# Nanobody mutations against serine acetyltransferase

A phenylalanine set in a helix stands out at this site on serine acetyltransferase from Bacillota, where most of the surface is built from strands and loops. The binder is a nanobody (VHH) of 113 residues.

Target sequence: MNSIDSGLSIAHYGLLTIGNCKIGKNCRIQEGVNIGSTSGDIKAATIGDNVFVGTGAKIIGNIKIADNVVIGAGSVVTKSILEEGVTYAGVPARKISNNDSKKFIDSRLID

Starting nanobody: QVQLQESGGGLVQAGGSLRLSCAASGNFFSINIMGWYRQAPGKEREFVAAISREGSASYADSVKGRFTISRDNAKNTVYLQMNSLKPEDTAVYYCASFLGLYWGQGTQVTVSS

Predicted structure:
Amino acid sequence: MNSIDSGLSIAHYGLLTIGNCKIGKNCRIQEGVNIGSTSGDIKAATIGDNVFVGTGAKIIGNIKIADNVVIGAGSVVTKSILEEGVTYAGVPARKISNNDSKKFIDSRLID
Amino acid sequence: QVQLQESGGGLVQAGGSLRLSCAASGNFFSINIMGWYRQAPGKEREFVAAISREGSASYADSVKGRFTISRDNAKNTVYLQMNSLKPEDTAVYYCASFLGLYWGQGTQVTVSS
């Protein structure tokens, strides 16, 4: 079953699908995010602390996401991200920056 | 608050090219990551490309090799050069902040066969 530690913030109301996953502290998950397993596996991702997941991103599989990672809107992450404090984007997602999530989690960007 | 305004859309024949521009208000995203997204009728909005402040870019596989994202940080503007356009590229194209927190109004691109 899902396990979510303290500090999760969902900034917008919208469709959010979260499968059998673990989510660490102080994560920010935007609207339309899907965190799901693959067809051969019940378990979805294990997500560390201070992770920011942009609007509509998809995190698929029993994979690990390190602390302080940023995942860009609409990106599809299918492989573990083991390096802390980096930014991924794309379909499939790849590292595009060494920016970490800390400044985004401390500021709540509200329309 | 970030303001985003797309331009450059239009009607083009297959095989043609278009260049989209996105003017961002203020200095908010000149040091951050900006992106292009698109939505065809009846489909979900999908990632097209993103570019970091340093110029590192990522693309959806469906456009890789045909589209190029670029930015002019002095003008706070992001561009999408679209070459070898196909009817499947027909969509409303949106400029957005990388995390999806701010979106432009969109510009229509229509590729005729």
């Amino acid at each position: 079953m899902n396990s979510i530690d303290s500090g999760l913030s969902i900034a917008h109301y919208g469709l959010l699908t979260i499968g059998n996953c673990k989510i660490g502290k102080n994560c920010r998950i935007q609207e339309g995010v899907n965190i799901g397993s693959t067809s051969g596996d019940i378990k979805a991702a294990t997500i560390g602390d201070n992770v920011f997941v942009g609007t509509g991103a998809k995190i698929i599989g029993n994979i690990k996401i390190a602390d302080n990672v940023v995942i860009g809107a609409g990106s599809v992450v299918t492989k573990s991200i083991l390096e802390e404090g980096v930014t991924y984007a794309g379909v499939p997602a790849r590292k595009i920056s060494n920016n970490d999530s800390k400044k985004f989690i401390d500021s709540r960007l509200i329309d | 608050q970030v303001q985003l305004q797309e331009s450059g859309g239009g009607l083009v024949q297959a095989g043609g090219s278009l260049r989209l521009s996105c003017a961002a208000s203020g200095n908010f995203f000149s040091i951050n990551i900006m992106g292009w997204y698109r939505q065809a009728p009846g489909k979900e909005r999908e990632f097209v490309a993103a570019i970091s402040r340093e110029g590192s870019a990522s693309y959806a596989d469906s456009v890789k090799g045909r589209f190029t994202i670029s930015r002019d940080n002095a003008k706070n503007t992001v561009y999408l050069q679209m070459n070898s356009l196909k009817p499947e590229d027909t969509a409303v194209y949106y400029c957005a902040s990388f995390l999806g927190l701010y979106w432009g109004q969109g510009t229509q691109v229509t590729v005729s066969s």

All structures and binding effects here are computed, and none has been tested experimentally. Numbering runs sequentially along each chain and follows no antibody scheme.

In the starting model, that phenylalanine, target Phe104, meets Leu99 of the binder's CDR3 loop. CDR2 hydrogen-bonds to target Ala89, Arg94 and Ile96, while the binder's framework residues Tyr37 and Phe47 rest on the target around Ala73 and Gly90. Each candidate is made from, and compared with, the parent sequence, meaning the best design up to that point.

## S52Q and Y59F

Here's what S52Q and Y59F are predicted to do together: they lower affinity sharply. In CDR2, Ser52 only grazes target Ile96 and Ser97, whereas the longer Gln52 hydrogen-bonds to target Asn99. Binder residue 59 loses its light touch on target Gly90 and Val91, and binder Ser56 loses its bond to the target's Ile96 backbone. The new bond apparently fails to offset the losses, though neither mutation can be blamed alone. Both are dropped.

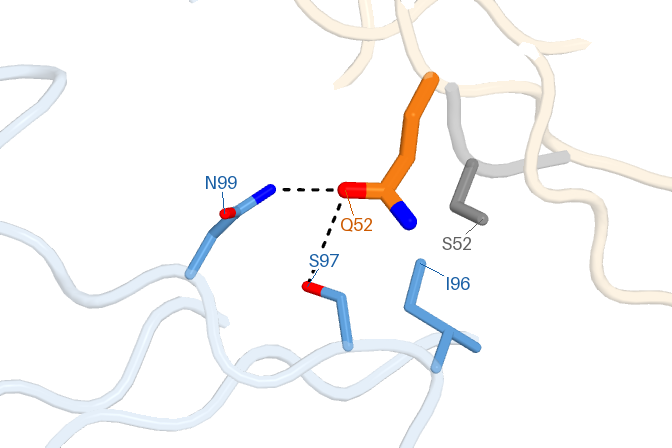
S52Q, with the old side chain in gray, the new one in orange, and target Ile96, Ser97 and Asn99 in blue. These views use one predicted model apiece and draw its polar contacts as dashes; the description keeps to bonds found in a majority of the models.

## L101Q

L101Q probably leaves the binder holding the target about as tightly, according to the model. Leu101 in CDR3 lies against target Leu109, while glutamine only brushes target Gln30 and Arg108. New packing elsewhere, including binder Phe98 against target Phe104, may make up for the lost hydrophobic contact. The parent sequence keeps leucine.

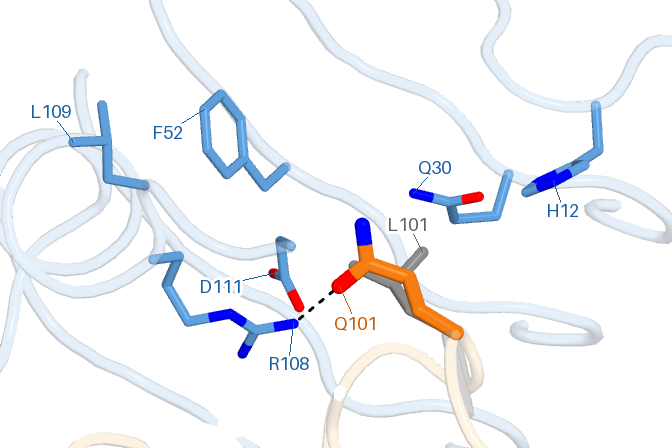
L101Q near target Gln30, Arg108 and Leu109.

## A57E and L99V

Against the target, the candidate with A57E and L99V is predicted to perform worse than the parent sequence. CDR2 residue 57 bonds to target Arg94 through its backbone either way, and glutamate adds no salt bridge. In CDR3, Val99 touches target Phe52 and Gly72 but gives up leucine's contact with Phe104 and its hydrogen bonds to Thr55. The shorter, beta-branched side chain is a plausible cause, though it is not tested alone. Neither mutation is kept.

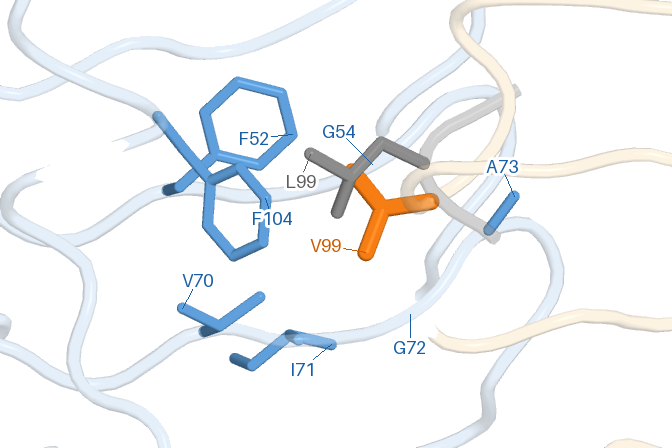
L99V among target Phe52, Gly72 and Phe104.

## S58D

Should S58D be made, recognition of the target is expected to deteriorate badly. Ser58 in CDR2 sits against target Ala89 and hydrogen-bonds to its backbone. With aspartate, the model finds no reliable placement for the nanobody. A charged group that cannot donate a hydrogen bond may be a poor substitute for the hydroxyl. Serine stays.

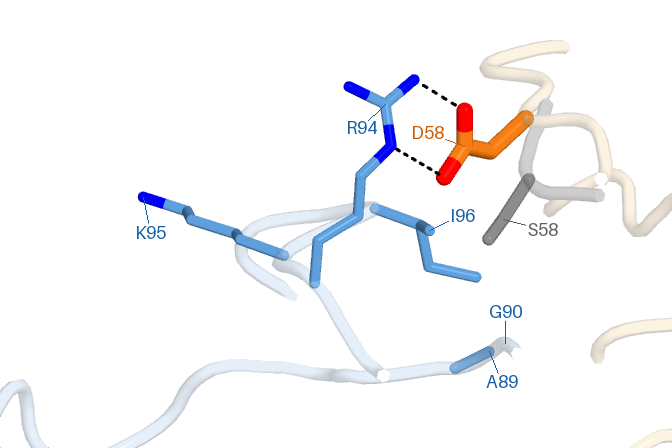
S58D beside target Ala89, Arg94 and Ile96.

## I33T and A57T

From what the model says, I33T with A57T likely diminishes binding greatly. In the parent sequence, Ile33 of CDR1 rests on target Thr87 and Ile96, and the backbone of binder Ala57 bonds to target Arg94. The candidate's placement is too uncertain to read contacts from. Losing hydrophobic surface at position 33 could matter, as could branching at 57. Both mutations are discarded.

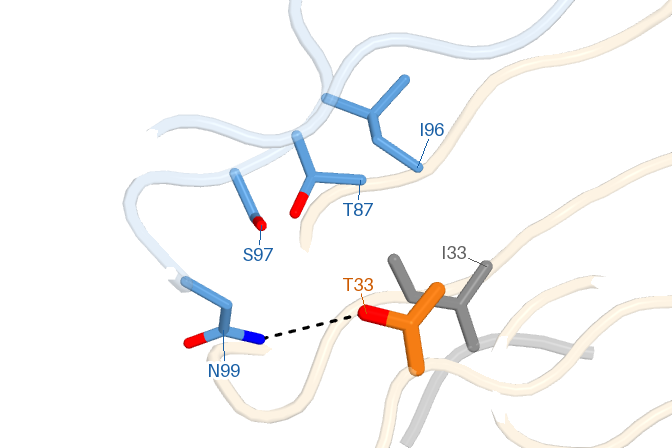
I33T near target Thr87, Ile96, Ser97 and Asn99.

## L99M

Here's what L99M does in the model: it lowers affinity. Met99 preserves the CDR3 contacts with target Phe52, Phe104 and Thr55, and also reaches Val70. The losses appear in CDR2, where Ser56 no longer bonds to target Ile96 and Ser58 no longer packs against target Ala89. The local contacts do not explain the decline. Leucine is retained.

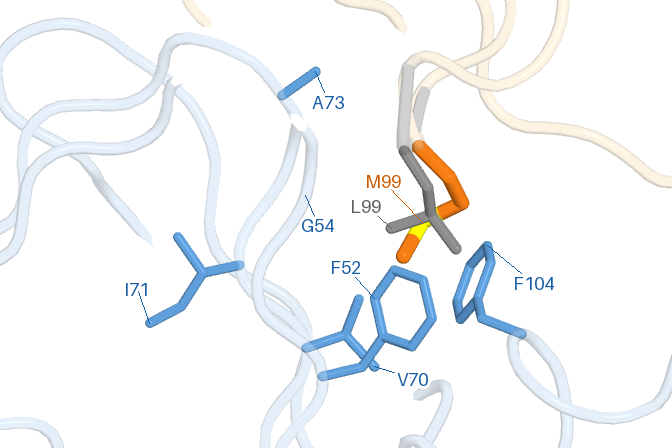
L99M among target Phe52, Val70 and Phe104.

## S58K

S58K probably leaves the nanobody binding far less tightly, by the model's estimate. The serine that bonds to target Ala89 gives way to a long, positive side chain, and no dependable complex emerges. Crowding or repulsion from target Arg94 may contribute, although aspartate's result suggests that neither charge suits this spot. The parent sequence is unchanged.

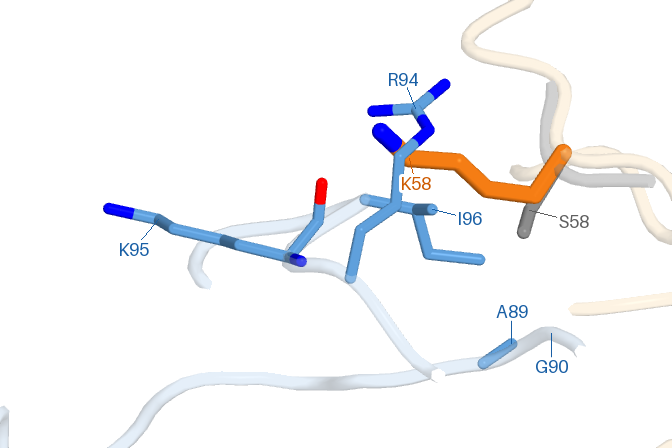
S58K laid onto the earlier design's pose, with target Ala89, Arg94, Lys95 and Ile96.

## S58M

Against the target, the S58M candidate is predicted to fare far worse than the parent sequence. Again the model cannot settle on a bound arrangement. Methionine is uncharged, so charge cannot be the whole difficulty at this CDR2 position. It adds bulk without replacing serine's hydrogen bond to the target backbone, which may be the problem. It is not adopted.

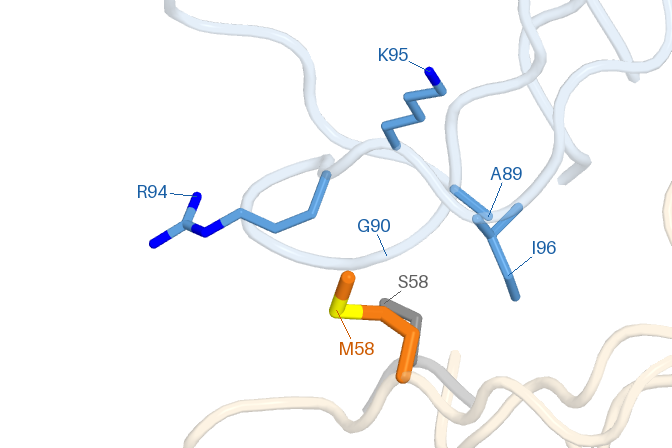
S58M beside target Ala89, Gly90, Arg94 and Ile96.

## S58N

Should S58N be made, predicted recognition of the target deteriorates. Asn58 keeps the bond to the target's Ala89 backbone and adds both packing and a hydrogen bond with target Arg94. However, binder Phe47 comes away from target Gly74 and Ala89, and binder Ile33 from target Ile96. The amide seems to fit only at the expense of neighboring packing, and the mutation is dropped.

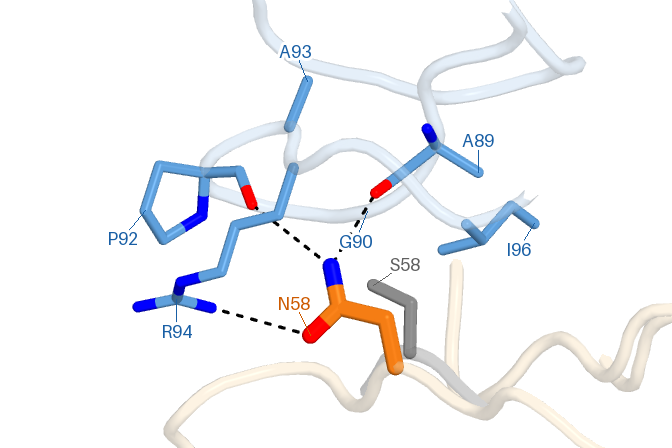
S58N near target Ala89, Arg94 and Ile96.

## F98G

From what the model says, F98G likely diminishes binding. Phe98 in CDR3 covers target Val70, Ile71, Gly72, Thr87 and Ala89, and its backbone pairs with that of target Ala73. Glycine leaves only a faint contact with target Phe104. Binder Phe29 picks up target Lys103 and Leu109, but this apparently does not repay the lost packing or the added loop flexibility. Phe98 stays in the parent sequence.

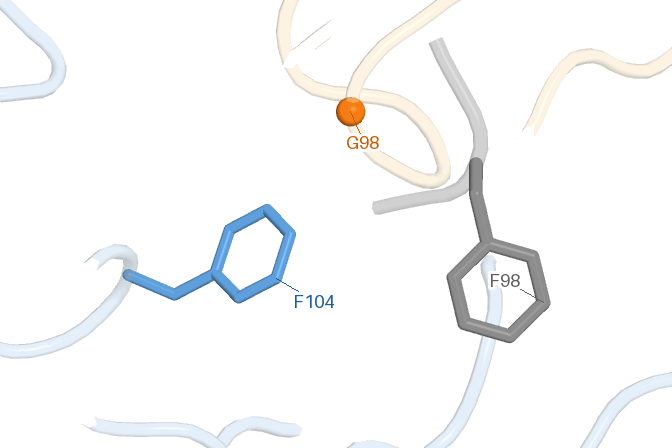
F98G near target Phe104, with the old binder laid onto the new pose.

## S58Q

Here's what S58Q is computed to do to this binder: it raises affinity. Gln58 trades serine's bond to target Ala89 for one to the backbone of target Lys95, and lies along Ala89, Arg94 and Ile96. Binder Ser56 also gains packing against target Ile96.

Glutamine is one methylene longer than asparagine, which may let its amide reach a backbone partner without disturbing nearby packing. Methionine is similar in length but lacks the amide, so a neutral, hydrogen-bonding tip appears to matter. S58Q enters the parent sequence.

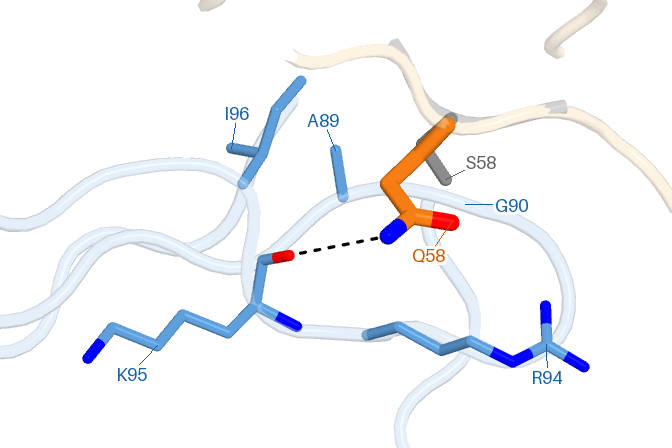
S58Q with target Ala89, Arg94, Lys95 and Ile96.

## S56F and F98L

Together, S56F and F98L probably leave the nanobody binding more tightly, the model suggests. In CDR2, Phe56 only skims target Ile96, where serine offers both packing and a hydrogen bond. In CDR3, Leu98 keeps target Gly72 and the backbone bond to Ala73 but sheds the rest of phenylalanine's contacts. Binder Gln58 also leaves target Ala89. These losses do not account for the improvement, and neither mutation can be credited separately. Both are carried forward.

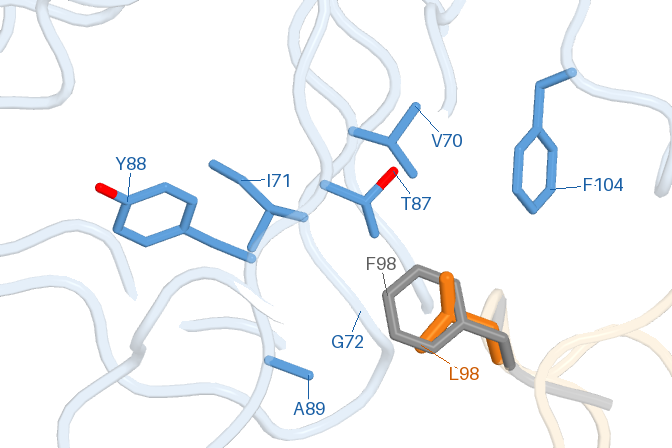
F98L among target Val70, Gly72, Thr87 and Ala89.

## I31V and F56T

Against the target, the candidate with I31V and F56T is predicted to outperform the parent sequence. CDR1 residue 31 has no lasting target contact before or after, while Thr56 in CDR2 settles against target Ile96, which phenylalanine only skims.

The nanobody also shifts on the target. Its Asn27 now bonds to the backbone of target Ile110, and its Phe29 lies against target Lys103 and Ile110. In exchange, binder Leu98 leaves target Gly72 and Ala73, and binder Asp61 loses a salt bridge with target Arg94. The gain may come from CDR1 engaging the target's helical residues, though which mutation drives the shift is unresolved. Both join the parent sequence.

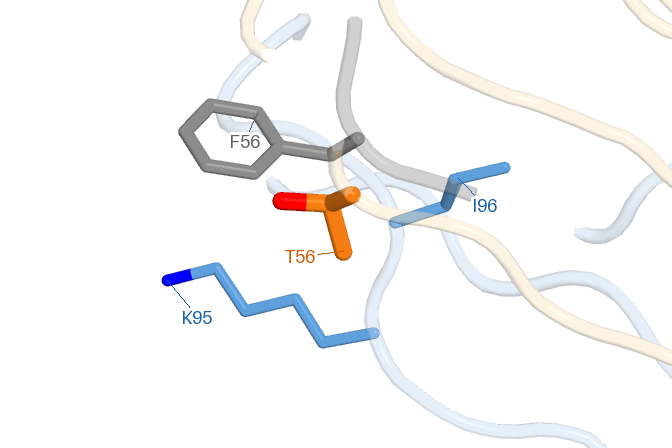
F56T beside target Lys95 and Ile96.

## S30R and Y59I

Should S30R and Y59I be made, recognition is expected to worsen. In CDR1, Arg30 loses serine's slight contact with target Ile110. In CDR2, Ile59 lacks tyrosine's backbone pairing with target Val91 and merely grazes target Arg94. The nanobody moves, regaining the earlier contacts of its Asp61 and Leu98 while its Asn27 and Phe29 let go of target Ile110 and Lys103. This fits the idea that the CDR1 contacts are the more valuable set. Neither mutation is kept.

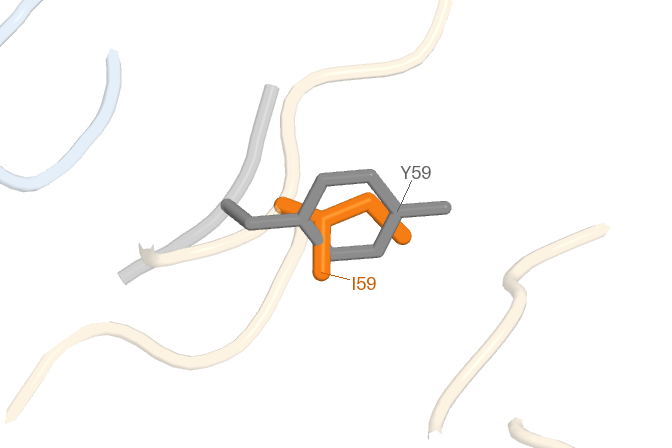
Y59I, with no target residue close enough to be drawn.

## S52T and T56S

From what the model says, S52T with T56S likely weakens binding severely. Both CDR2 positions face target Ile96 in the parent sequence, Ser52 loosely and Thr56 closely. The pair in effect moves a methyl group from position 56 to 52, and the model no longer yields a trustworthy complex. Crowding at 52 or lost packing at 56 is possible, although earlier designs accommodate Ser56. Both mutations are set aside.

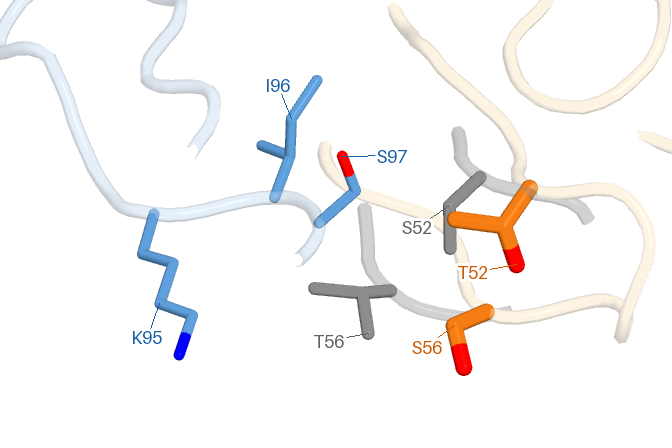
S52T and T56S near target Lys95, Ile96 and Ser97.

## Q58S

Here's what the reversion Q58S does to predicted affinity: it leaves it about the same. Serine bonds to the backbone of target Ala89 in place of Lys95 and still touches Arg94. Binder Ser52 gains a bond to target Ile96, while binder Glu44 loses its salt bridge with target Lys58. Glutamine's earlier advantage therefore seems to depend on the surrounding sequence and pose. The parent sequence keeps Gln58.

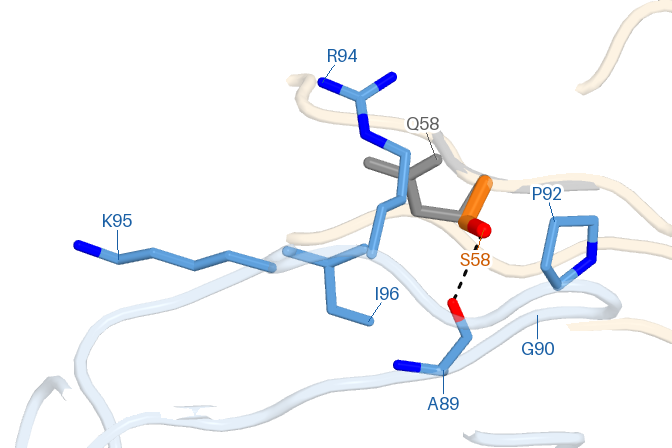
Q58S with target Ala89, Arg94, Lys95 and Ile96.

## I51F and L101F

In the model, I51F and L101F probably leave the binder with a much weaker hold. Ile51 in CDR2 hardly reaches target Ile96, while Leu101 in CDR3 now sits against target Phe52 and Phe104. With both enlarged, no credible arrangement is found. Residue 51 commonly points into a nanobody's core, so a ring there might distort CDR2, and one at 101 might crowd the target's aromatics. Both are rejected.

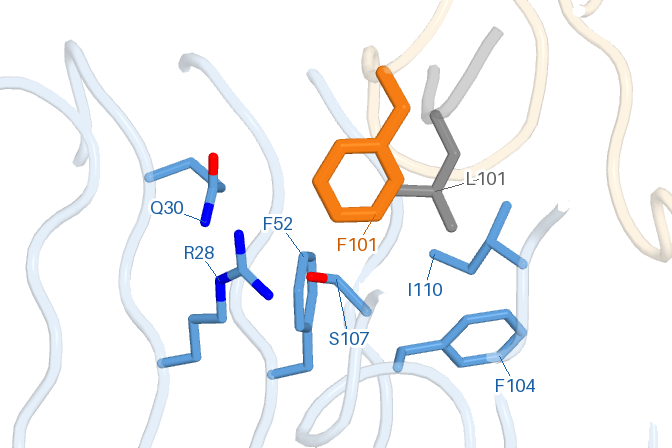
L101F near target Phe52, Phe104 and Ile110.

## I51F and L98N

Against the target, the candidate with I51F and L98N is computed to do far worse than the parent sequence. Asparagine puts a polar group where binder Leu98 meets target Phe104, and the modeled complex is too uncertain to interpret. I51F appears in both this candidate and the previous one, which casts suspicion on it, but each also alters a leucine that touches the target. The parent sequence stands.

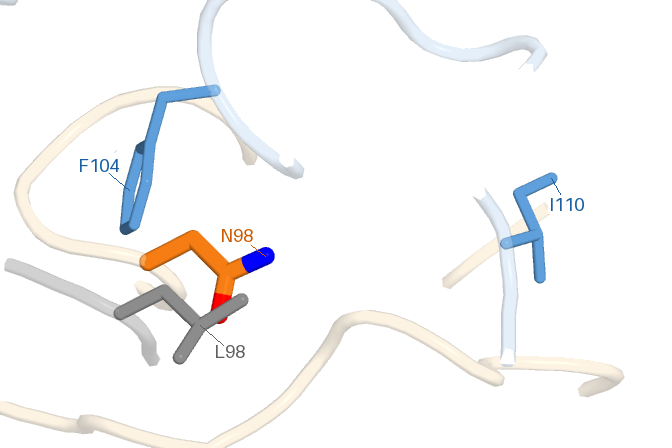
L98N beside target Phe104 and Ile110.

## L98F

Should the reversion L98F be made, modeled recognition of the target declines. Where Leu98 touches target Phe104, phenylalanine returns to the target patch around Val70, Gly72 and Ala89 and pairs with the Ala73 backbone. The nanobody shifts, restoring its Leu99 bonds to target Thr55 but pulling its Asn27 and Phe29 off target Ile110 and Lys103. Leucine may be preferred because it permits the pose that engages CDR1, even though the ring packs more extensively. Leu98 stays.

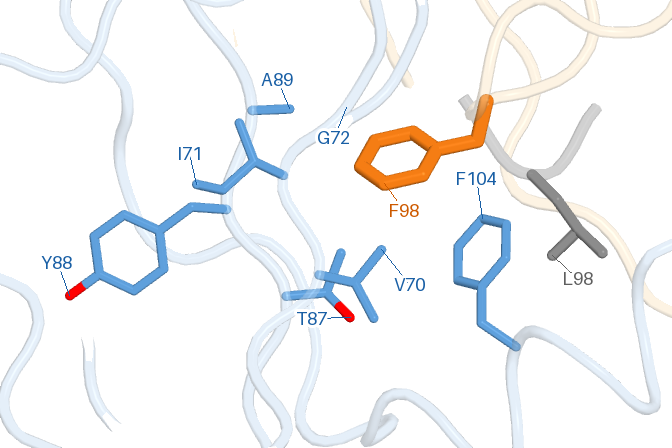
L98F among target Val70, Gly72, Thr87, Ala89 and Phe104.

## The resulting design

Best sequence overall: QVQLQESGGGLVQAGGSLRLSCAASGNFFSVNIMGWYRQAPGKEREFVAAISREGTAQYADSVKGRFTISRDNAKNTVYLQMNSLKPEDTAVYYCASLLGLYWGQGTQVTVSS

This design comes from the I31V and F56T candidate and differs from the start by I31V, S56T, S58Q and F98L. It is predicted to bind far better than the starting nanobody, and its interface is modeled with confidence.

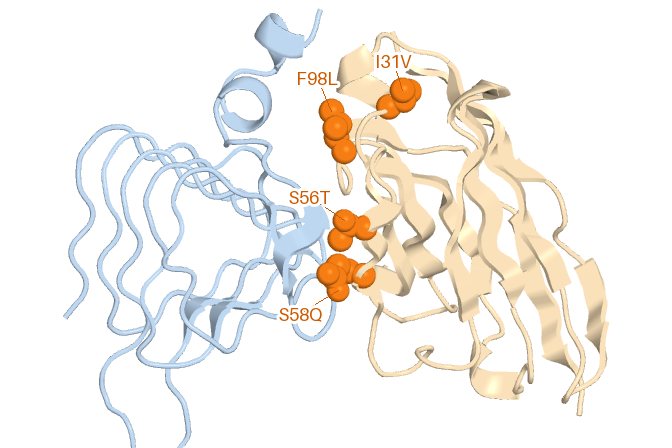
The whole final complex, with the target in pale blue, the binder in pale orange and the side chains that differ from the start as orange spheres.

## What this target wants from a binder

The predictions favor a binder that reaches both the target's strands and its helical residues. On the helical side, binder Asn27 bonds to the backbone of target Ile110, and binder Phe29 covers target Asn99, Lys103 and Ile110. Leucines suit CDR3: Leu98 and Leu101 meet target Phe104, and Leu99 lies on target Gly72 and Ala89 while pairing with the Ala73 backbone. The framework contributes Tyr37 at target Ala73, Phe47 around target Gly90, and Glu44 opposite target Lys58, although no candidate tests these positions.

Around target Ile96, the models favor hydrophobic Ile33 and compact Thr56 on the binder. Binder position 58 does best with a neutral hydrogen-bonding side chain that reaches the target backbone without disturbing its neighbors. Glutamine and serine serve about equally in the final setting.

The predictions argue against aspartate, lysine, methionine and, less strongly, asparagine at binder position 58. They also disfavor methionine at 99 and glycine at 98 in the starting design, and phenylalanine at 98 once CDR1 is engaged. Enlarging binder residues 51 or 52, or replacing Ile33 or Tyr59, looks risky, though that evidence comes only from paired mutations. Extra contacts at one residue are a poor guide when they cost contacts elsewhere in the interface.